Client: What is the target?

Consultant: It is a VOC family protein from Chloroflexota, possibly just one domain of it.

Client: Here are the sequences.

Target: MHTGMLWFDNDPRTTLNVKIQKAMDYYSKKFGRTPDICLVHPSMLDNGKRQVELGNLTIRPYRPVMPGHFWIGVEDQN

Starting antibody Fv: VH: DVQLQESGPGLVKPSQSLSLTCSVTGYSISSGDAWSWIRQFPGNKLEWMGYILSEGYISFNPSLKSRFSITRDTSKNQFFLKLNSVTTEDTATYYCTRFNFALLAFDFWGQGTSVTVSS VL: DIQLTQTTSSLSASLGDRVTISCRASQDVNNRLNWYQQKPDGTVKLLIYYASKLYSGVPSRFTASGSGRDYSLAISNLEQEDIATYFCQQMSGAEPTFGGGTKLEIK

Predicted starting complex, target first:
Amino acid sequence: MHTGMLWFDNDPRTTLNVKIQKAMDYYSKKFGRTPDICLVHPSMLDNGKRQVELGNLTIRPYRPVMPGHFWIGVEDQN
Amino acid sequence: DVQLQESGPGLVKPSQSLSLTCSVTGYSISSGDAWSWIRQFPGNKLEWMGYILSEGYISFNPSLKSRFSITRDTSKNQFFLKLNSVTTEDTATYYCTRFNFALLAFDFWGQGTSVTVSS
Amino acid sequence: DIQLTQTTSSLSASLGDRVTISCRASQDVNNRLNWYQQKPDGTVKLLIYYASKLYSGVPSRFTASGSGRDYSLAISNLEQEDIATYFCQQMSGAEPTFGGGTKLEIK
């Protein structure tokens, strides 16, 4: 079972890495726990993909999440 | 190659405000990660005070309530601590650090600056 | 918040020894547990992150392990430069917290 939130950030002046860092910090404060998964639209992950290095956070492409949106949370079963 | 250096007064009177500066070289504080203040009390206890993210969002220890603030000057690559209404219990060594989100750890620390709150 | 307990506040050992420093969390920290070295002059350095990963430039005689609530740092083949206080720190909860430290001395 996922405990997560949908996060919107389309600011063109910040990188995906910085956007996810902010989402991680906000999630931790709101839910009291560091997230371990982030779902993003495949178009947000360009050919470089190593642009996003965030601890043990799993960053996974997921087409149902619209560009500029992030599903960030915990995948603590299974 | 990333270096942090604290500066500011070593002595502050009770009820006044403590102000400290962290100067950063080798990495832009607006490029990523978080820029943090951690203090060490007599007796070795370490306390995270808060950090400012590279885009300016602030996260801080709720035990400090409204007494603590962080600001920054990206043109000088500096960030600042302000602690209001200090008491002798705020006597500590103050460190500035980088919180590295790739590691989820504080990977670079300044030398620390000793601050005494006394009449 | 999550409390970290380092039960041993001071530890004496001889050069060449292996020592182990323990850290127990008040709840499961899911391997989000780091180790720092503070030298006598106050200089602090990261040693281990994510329970067992060695930070760049740290000698391989430093190792760490643990899971859940119980974590340890081991130092093999002790050298004079290892005289320091060692702190654990967690990143599982809403705010970072630190253990009370374990001071290592050479006898």

Where does the antibody sit?

Consultant: Every structure and outcome here is computed, and none is measured. Numbering runs sequentially along each chain. The heavy chain covers a target helix bearing Q21, K22 and D25, and its CDR-H3 reaches the loop around target G55. The light chain meets that loop and another around target T34. This design is our first baseline.

Client: What does heavy L104I do?

Consultant: Predicted affinity decreases sharply. The CDR-H3 leucine rests against target G55, whereas the mutant has no reliable pose. Isoleucine is equally hydrophobic but branches nearer the backbone, so shape may matter here.

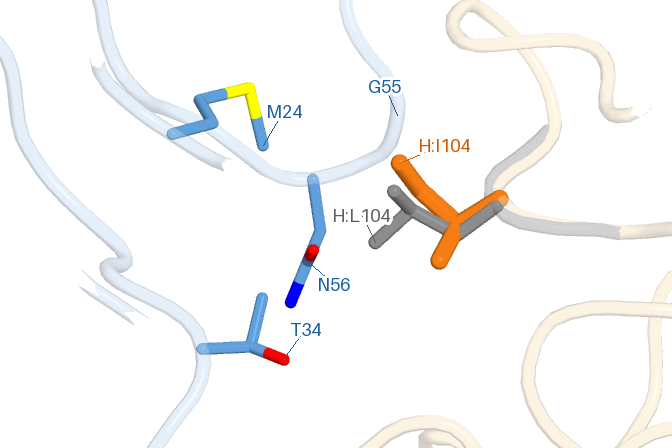
Heavy L104I is overlaid on the baseline pose near target M24, T34, G55 and N56, with the old side chain gray, the new one orange and target residues blue. Dashes in these pictures mark polar contacts in a single prediction; the discussion ignores those that don't recur across predictions.

Client: And light S92Q?

Consultant: This mutant is predicted to bind more tightly and becomes the baseline. Position 92 in CDR-L3 keeps its backbone hydrogen bond with target T34 and adds another to that residue, while light R32 gains a salt bridge with target D36. Since the added hydrogen bond also uses the binder's backbone, glutamine may help by adjusting how the loop sits.

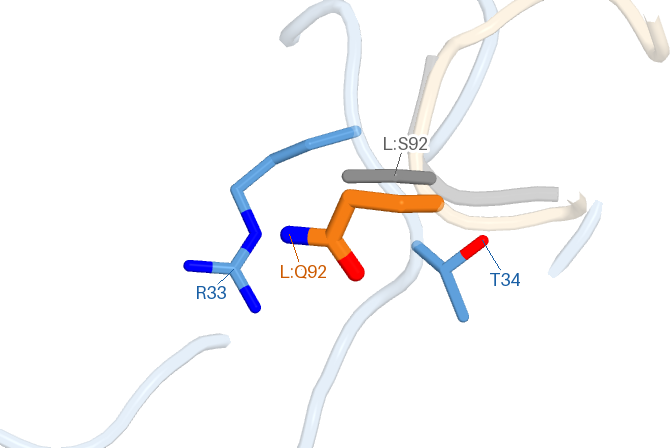
Light S92Q is shown with target R33 and T34.

Client: What about heavy L53S with heavy Y57H?

Consultant: The pair brings a large decrease in predicted affinity. In CDR-H2, L53 lies against target K22 and D25, while Y57 touches K22 and K29 and hydrogen bonds to the latter. The mutant cannot be placed confidently. Smaller, polar replacements may cover the helix less well, though their effects cannot be separated.

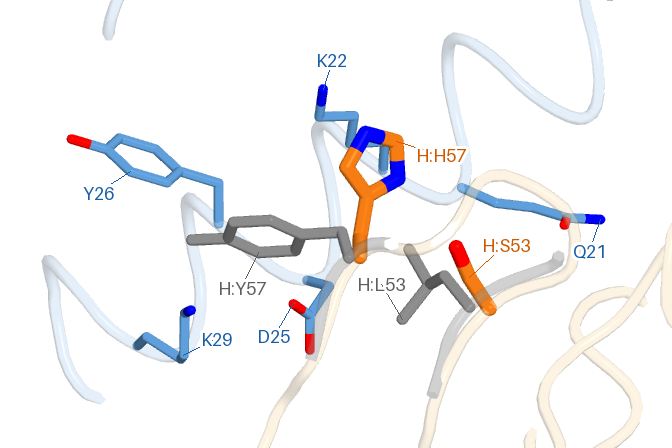
Heavy L53S and Y57H are overlaid on the baseline pose near target K22, D25 and K29.

Client: How do heavy D33K and heavy L103Q fare together?

Consultant: They are predicted to make binding much weaker. D33 in CDR-H1 hydrogen bonds through its backbone to target Q21, but lysine holds no lasting contact. Position 103 in CDR-H3 only grazes target G55 either way. Heavy L53 also shifts from target D25 to Q21, and new CDR-H2 contacts apparently do not compensate. The charge reversal is a plausible cause, but it is not isolated.

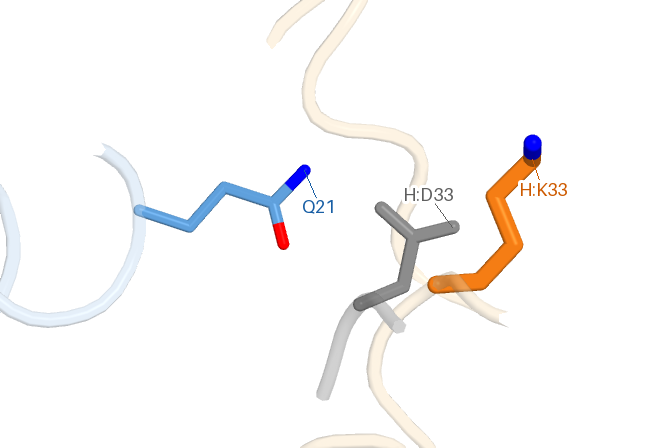
Heavy D33K is shown with target Q21.

Client: Suppose heavy D33N comes with heavy F101V?

Consultant: Predicted affinity decreases steeply, and no dependable pose emerges. D33 supplies the bond to target Q21, while F101 in CDR-H3 nestles against Q21 and M24 and pairs its backbone with target G55. Valine may be too short to replace the ring, although losing the aspartate's charge could also matter.

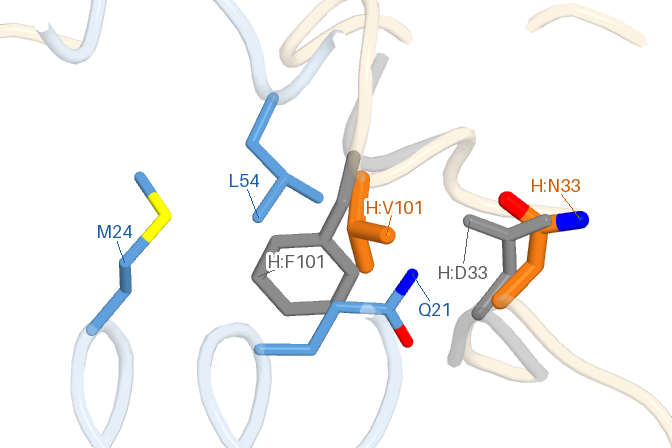
Heavy D33N and F101V are overlaid on the baseline pose near target Q21, M24 and L54.

Client: What happens with heavy E55R and heavy A102V?

Consultant: The mutant is predicted to bind far more weakly. E55 in CDR-H2 forms a salt bridge with target K22. A102 in CDR-H3 touches target E53 and shares a backbone hydrogen bond with G55. The new arrangement is uncertain, but arginine could repel the lysine, and valine could crowd the backbone pairing.

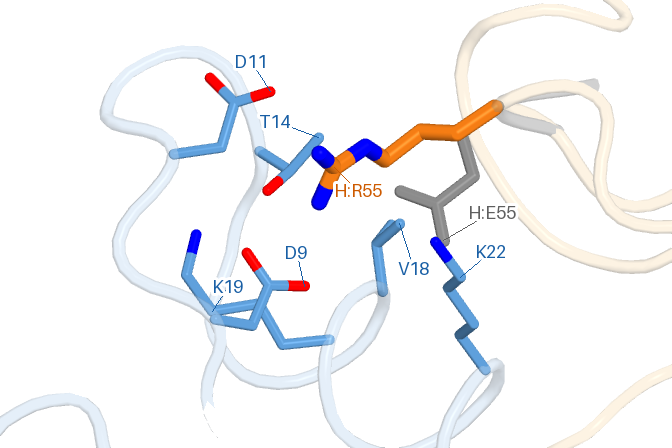
Heavy E55R is overlaid on the baseline pose near target D9, V18 and K22.

Client: And heavy S31Q?

Consultant: Predicted affinity is essentially unchanged, so the baseline keeps serine. Both residues merely brush target V18, suggesting that this CDR-H1 position lies too near the edge to contribute much.

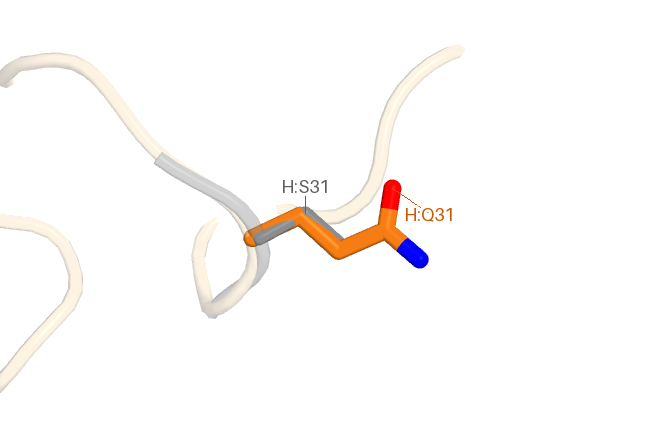
Heavy S31Q is shown with no target residue close enough to draw.

Client: What about heavy G32Y with heavy D33H?

Consultant: Predicted affinity decreases greatly. In CDR-H1, glycine scarcely reaches the helix, whereas tyrosine contacts target N17 and Q21 and hydrogen bonds to Q21. However, histidine loses the backbone bond from position 33 to Q21. Heavy Y57 gains contact with target D25, but heavy L53 loses it, and heavy E55 stops packing against target K22. The added bulk may disturb neighbouring loops, so new contacts need not mean a better fit.

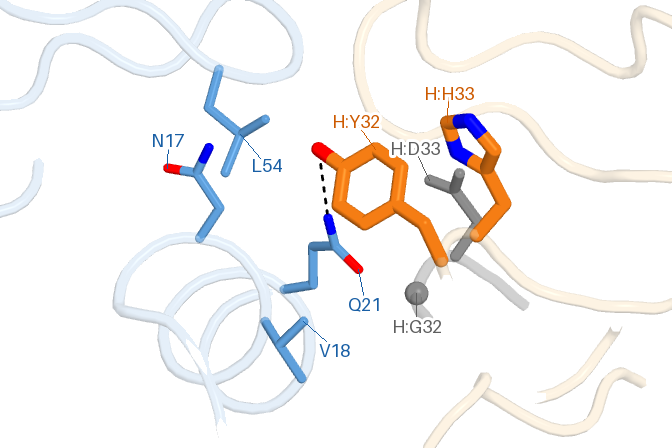
Heavy G32Y and D33H are shown with target N17, V18 and Q21.

Client: How does light A94Q do?

Consultant: It is predicted to bind much more weakly. This CDR-L3 alanine sits against target G32, their backbones joined by a hydrogen bond. With glutamine the pose is unresolved, perhaps because such a close approach leaves little room for a longer side chain.

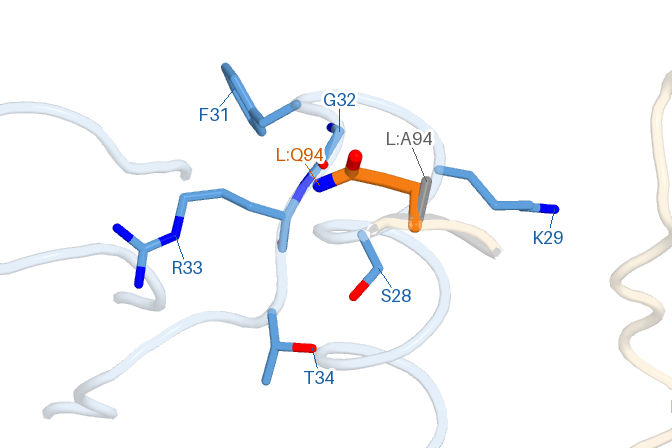
Light A94Q is overlaid on the baseline pose near target S28, G32 and T34.

Client: And heavy S59R with light Y50L?

Consultant: Predicted affinity increases, and both replacements join light Q92 in the baseline. In CDR-H2, serine's hydrogen bond to target D25 becomes an arginine salt bridge, with added packing against target K29. In CDR-L2, leucine touches target G55 as well as the N56 that tyrosine reached. Heavy E55 moves its packing from target K22 to T14 and V18, and light N30 gains a backbone hydrogen bond to N56. Charge pairing and a closer loop fit could both help, so neither replacement gets sole credit.

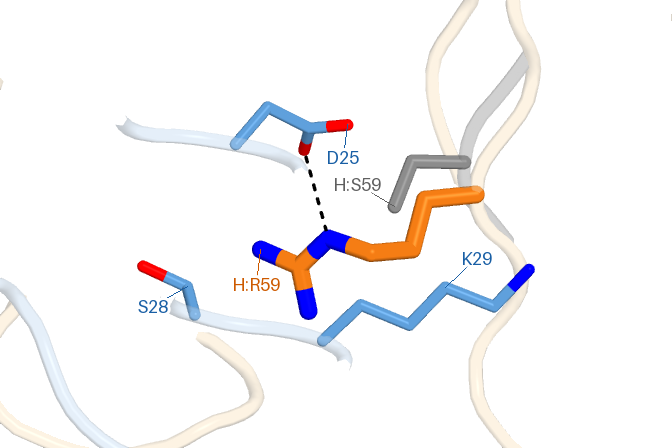
Heavy S59R is shown with target D25, S28 and K29.

Client: What does heavy Y51F do?

Consultant: There is a large decrease in predicted affinity, with no trustworthy pose. This CDR-H2 tyrosine both lies against target D25 and hydrogen bonds to it. Phenylalanine lacks only the hydroxyl, which suggests that the aspartate needs this polar partner.

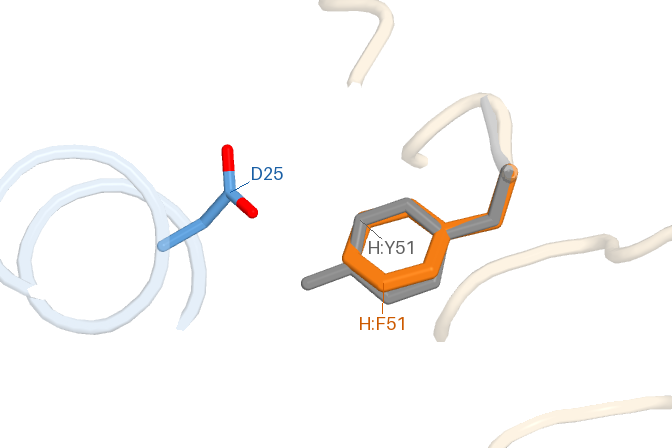
Heavy Y51F is overlaid on the baseline pose near target D25.

Client: How about heavy E55P with heavy L104D?

Consultant: Far weaker binding is predicted, and the mutant's placement is unclear. E55 touches target T14 and V18 and forms a salt bridge with K22, despite the like charge of target D9 nearby. Proline cannot make that bridge and restricts the backbone. Aspartate puts a charge where L104 meets target G55. Either change could be responsible.

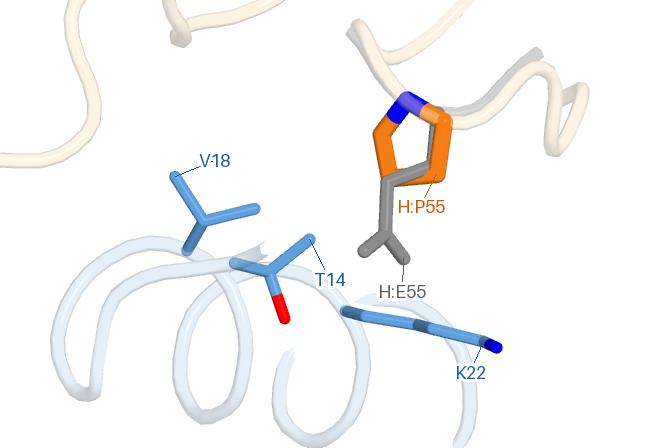
Heavy E55P is overlaid on the baseline pose near target T14, V18 and K22.

Client: And light R32W?

Consultant: Predicted affinity decreases sharply. This CDR-L1 arginine hydrogen bonds to target N56 and the backbone of T34 and P35, and forms a salt bridge with D36. Tryptophan retains only the packing against T34 and N56. It removes a like charge beside target R33, and some heavy chain contacts shift, but the lost polar network probably outweighs any benefit.

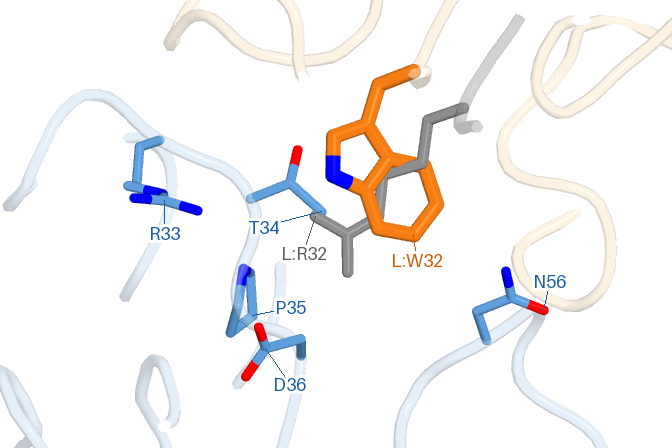
Light R32W is shown with target T34, P35, D36 and N56.

Client: What about light A94P?

Consultant: The mutant is predicted to bind more weakly. Proline still touches target G32 but loses the backbone hydrogen bond, consistent with its lack of an amide hydrogen. Taken with the glutamine result, this suggests a need for both a small side chain and a free backbone NH.

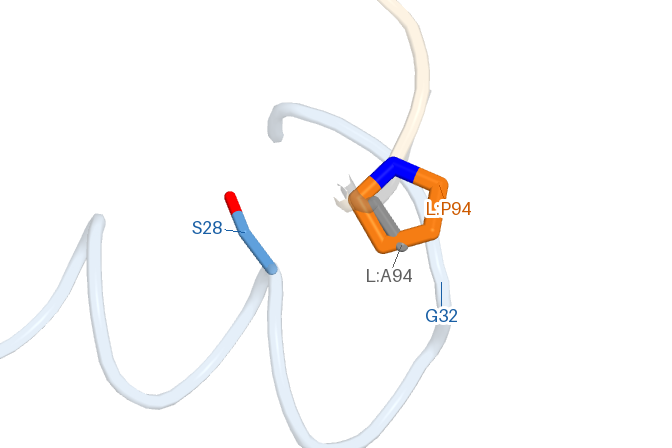
Light A94P is shown with target S28 and G32.

Client: And heavy F101E with light R32K?

Consultant: Predicted affinity decreases greatly, leaving no convincing pose. Glutamate puts a charge where the ring meets target Q21 and M24. Lysine stays positive but has fewer hydrogen bond donors than arginine for target T34, P35, D36 and N56. Their separate costs are unknown.

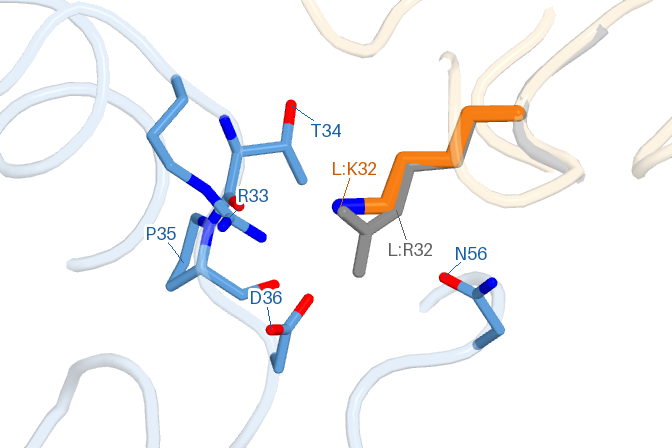
Light R32K is overlaid on the baseline pose near target T34, P35, D36 and N56.

Client: Which design is best overall?

Consultant: The one with heavy S59R, light Y50L and light S92Q. It is predicted to bind far more tightly than the start, and its modelled interface is confident.

Its sequence is: VH: DVQLQESGPGLVKPSQSLSLTCSVTGYSISSGDAWSWIRQFPGNKLEWMGYILSEGYIRFNPSLKSRFSITRDTSKNQFFLKLNSVTTEDTATYYCTRFNFALLAFDFWGQGTSVTVSS VL: DIQLTQTTSSLSASLGDRVTISCRASQDVNNRLNWYQQKPDGTVKLLIYLASKLYSGVPSRFTASGSGRDYSLAISNLEQEDIATYFCQQMQGAEPTFGGGTKLEIK

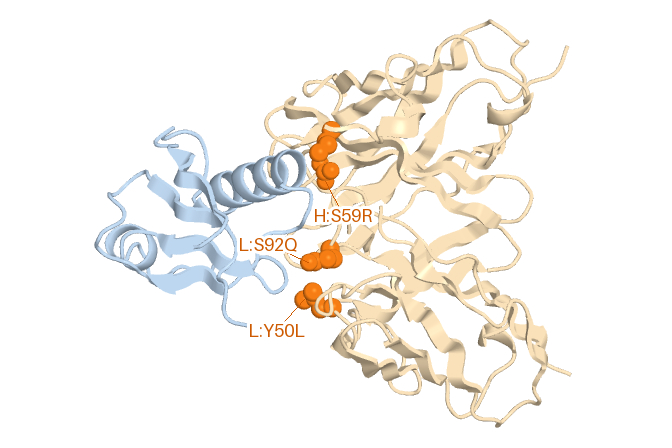
The whole final complex has the target in pale blue, the binder in pale orange and side chains that differ from the start as orange spheres.

Client: So what does this target want from a binder?

Consultant: Along the helix, the predictions favor polar partners for target D25: the hydroxyl of heavy Y51 and, with light L50 alongside, the positive charge of heavy R59. At the target's loops, they favor unbroken backbone hydrogen bonds, with glutamine at light 92, a small alanine at light 94, arginine's many donors at light 32 and leucine's shape at heavy 104.

On evidence from paired replacements only, they also favor keeping heavy D33, acidic heavy E55, small heavy A102, and the packing side chains of heavy L53, Y57 and F101. They argue against removing the heavy Y51 hydroxyl, trading light R32 for an aromatic ring, branching heavy 104 near its backbone, or putting a long side chain or proline at light 94.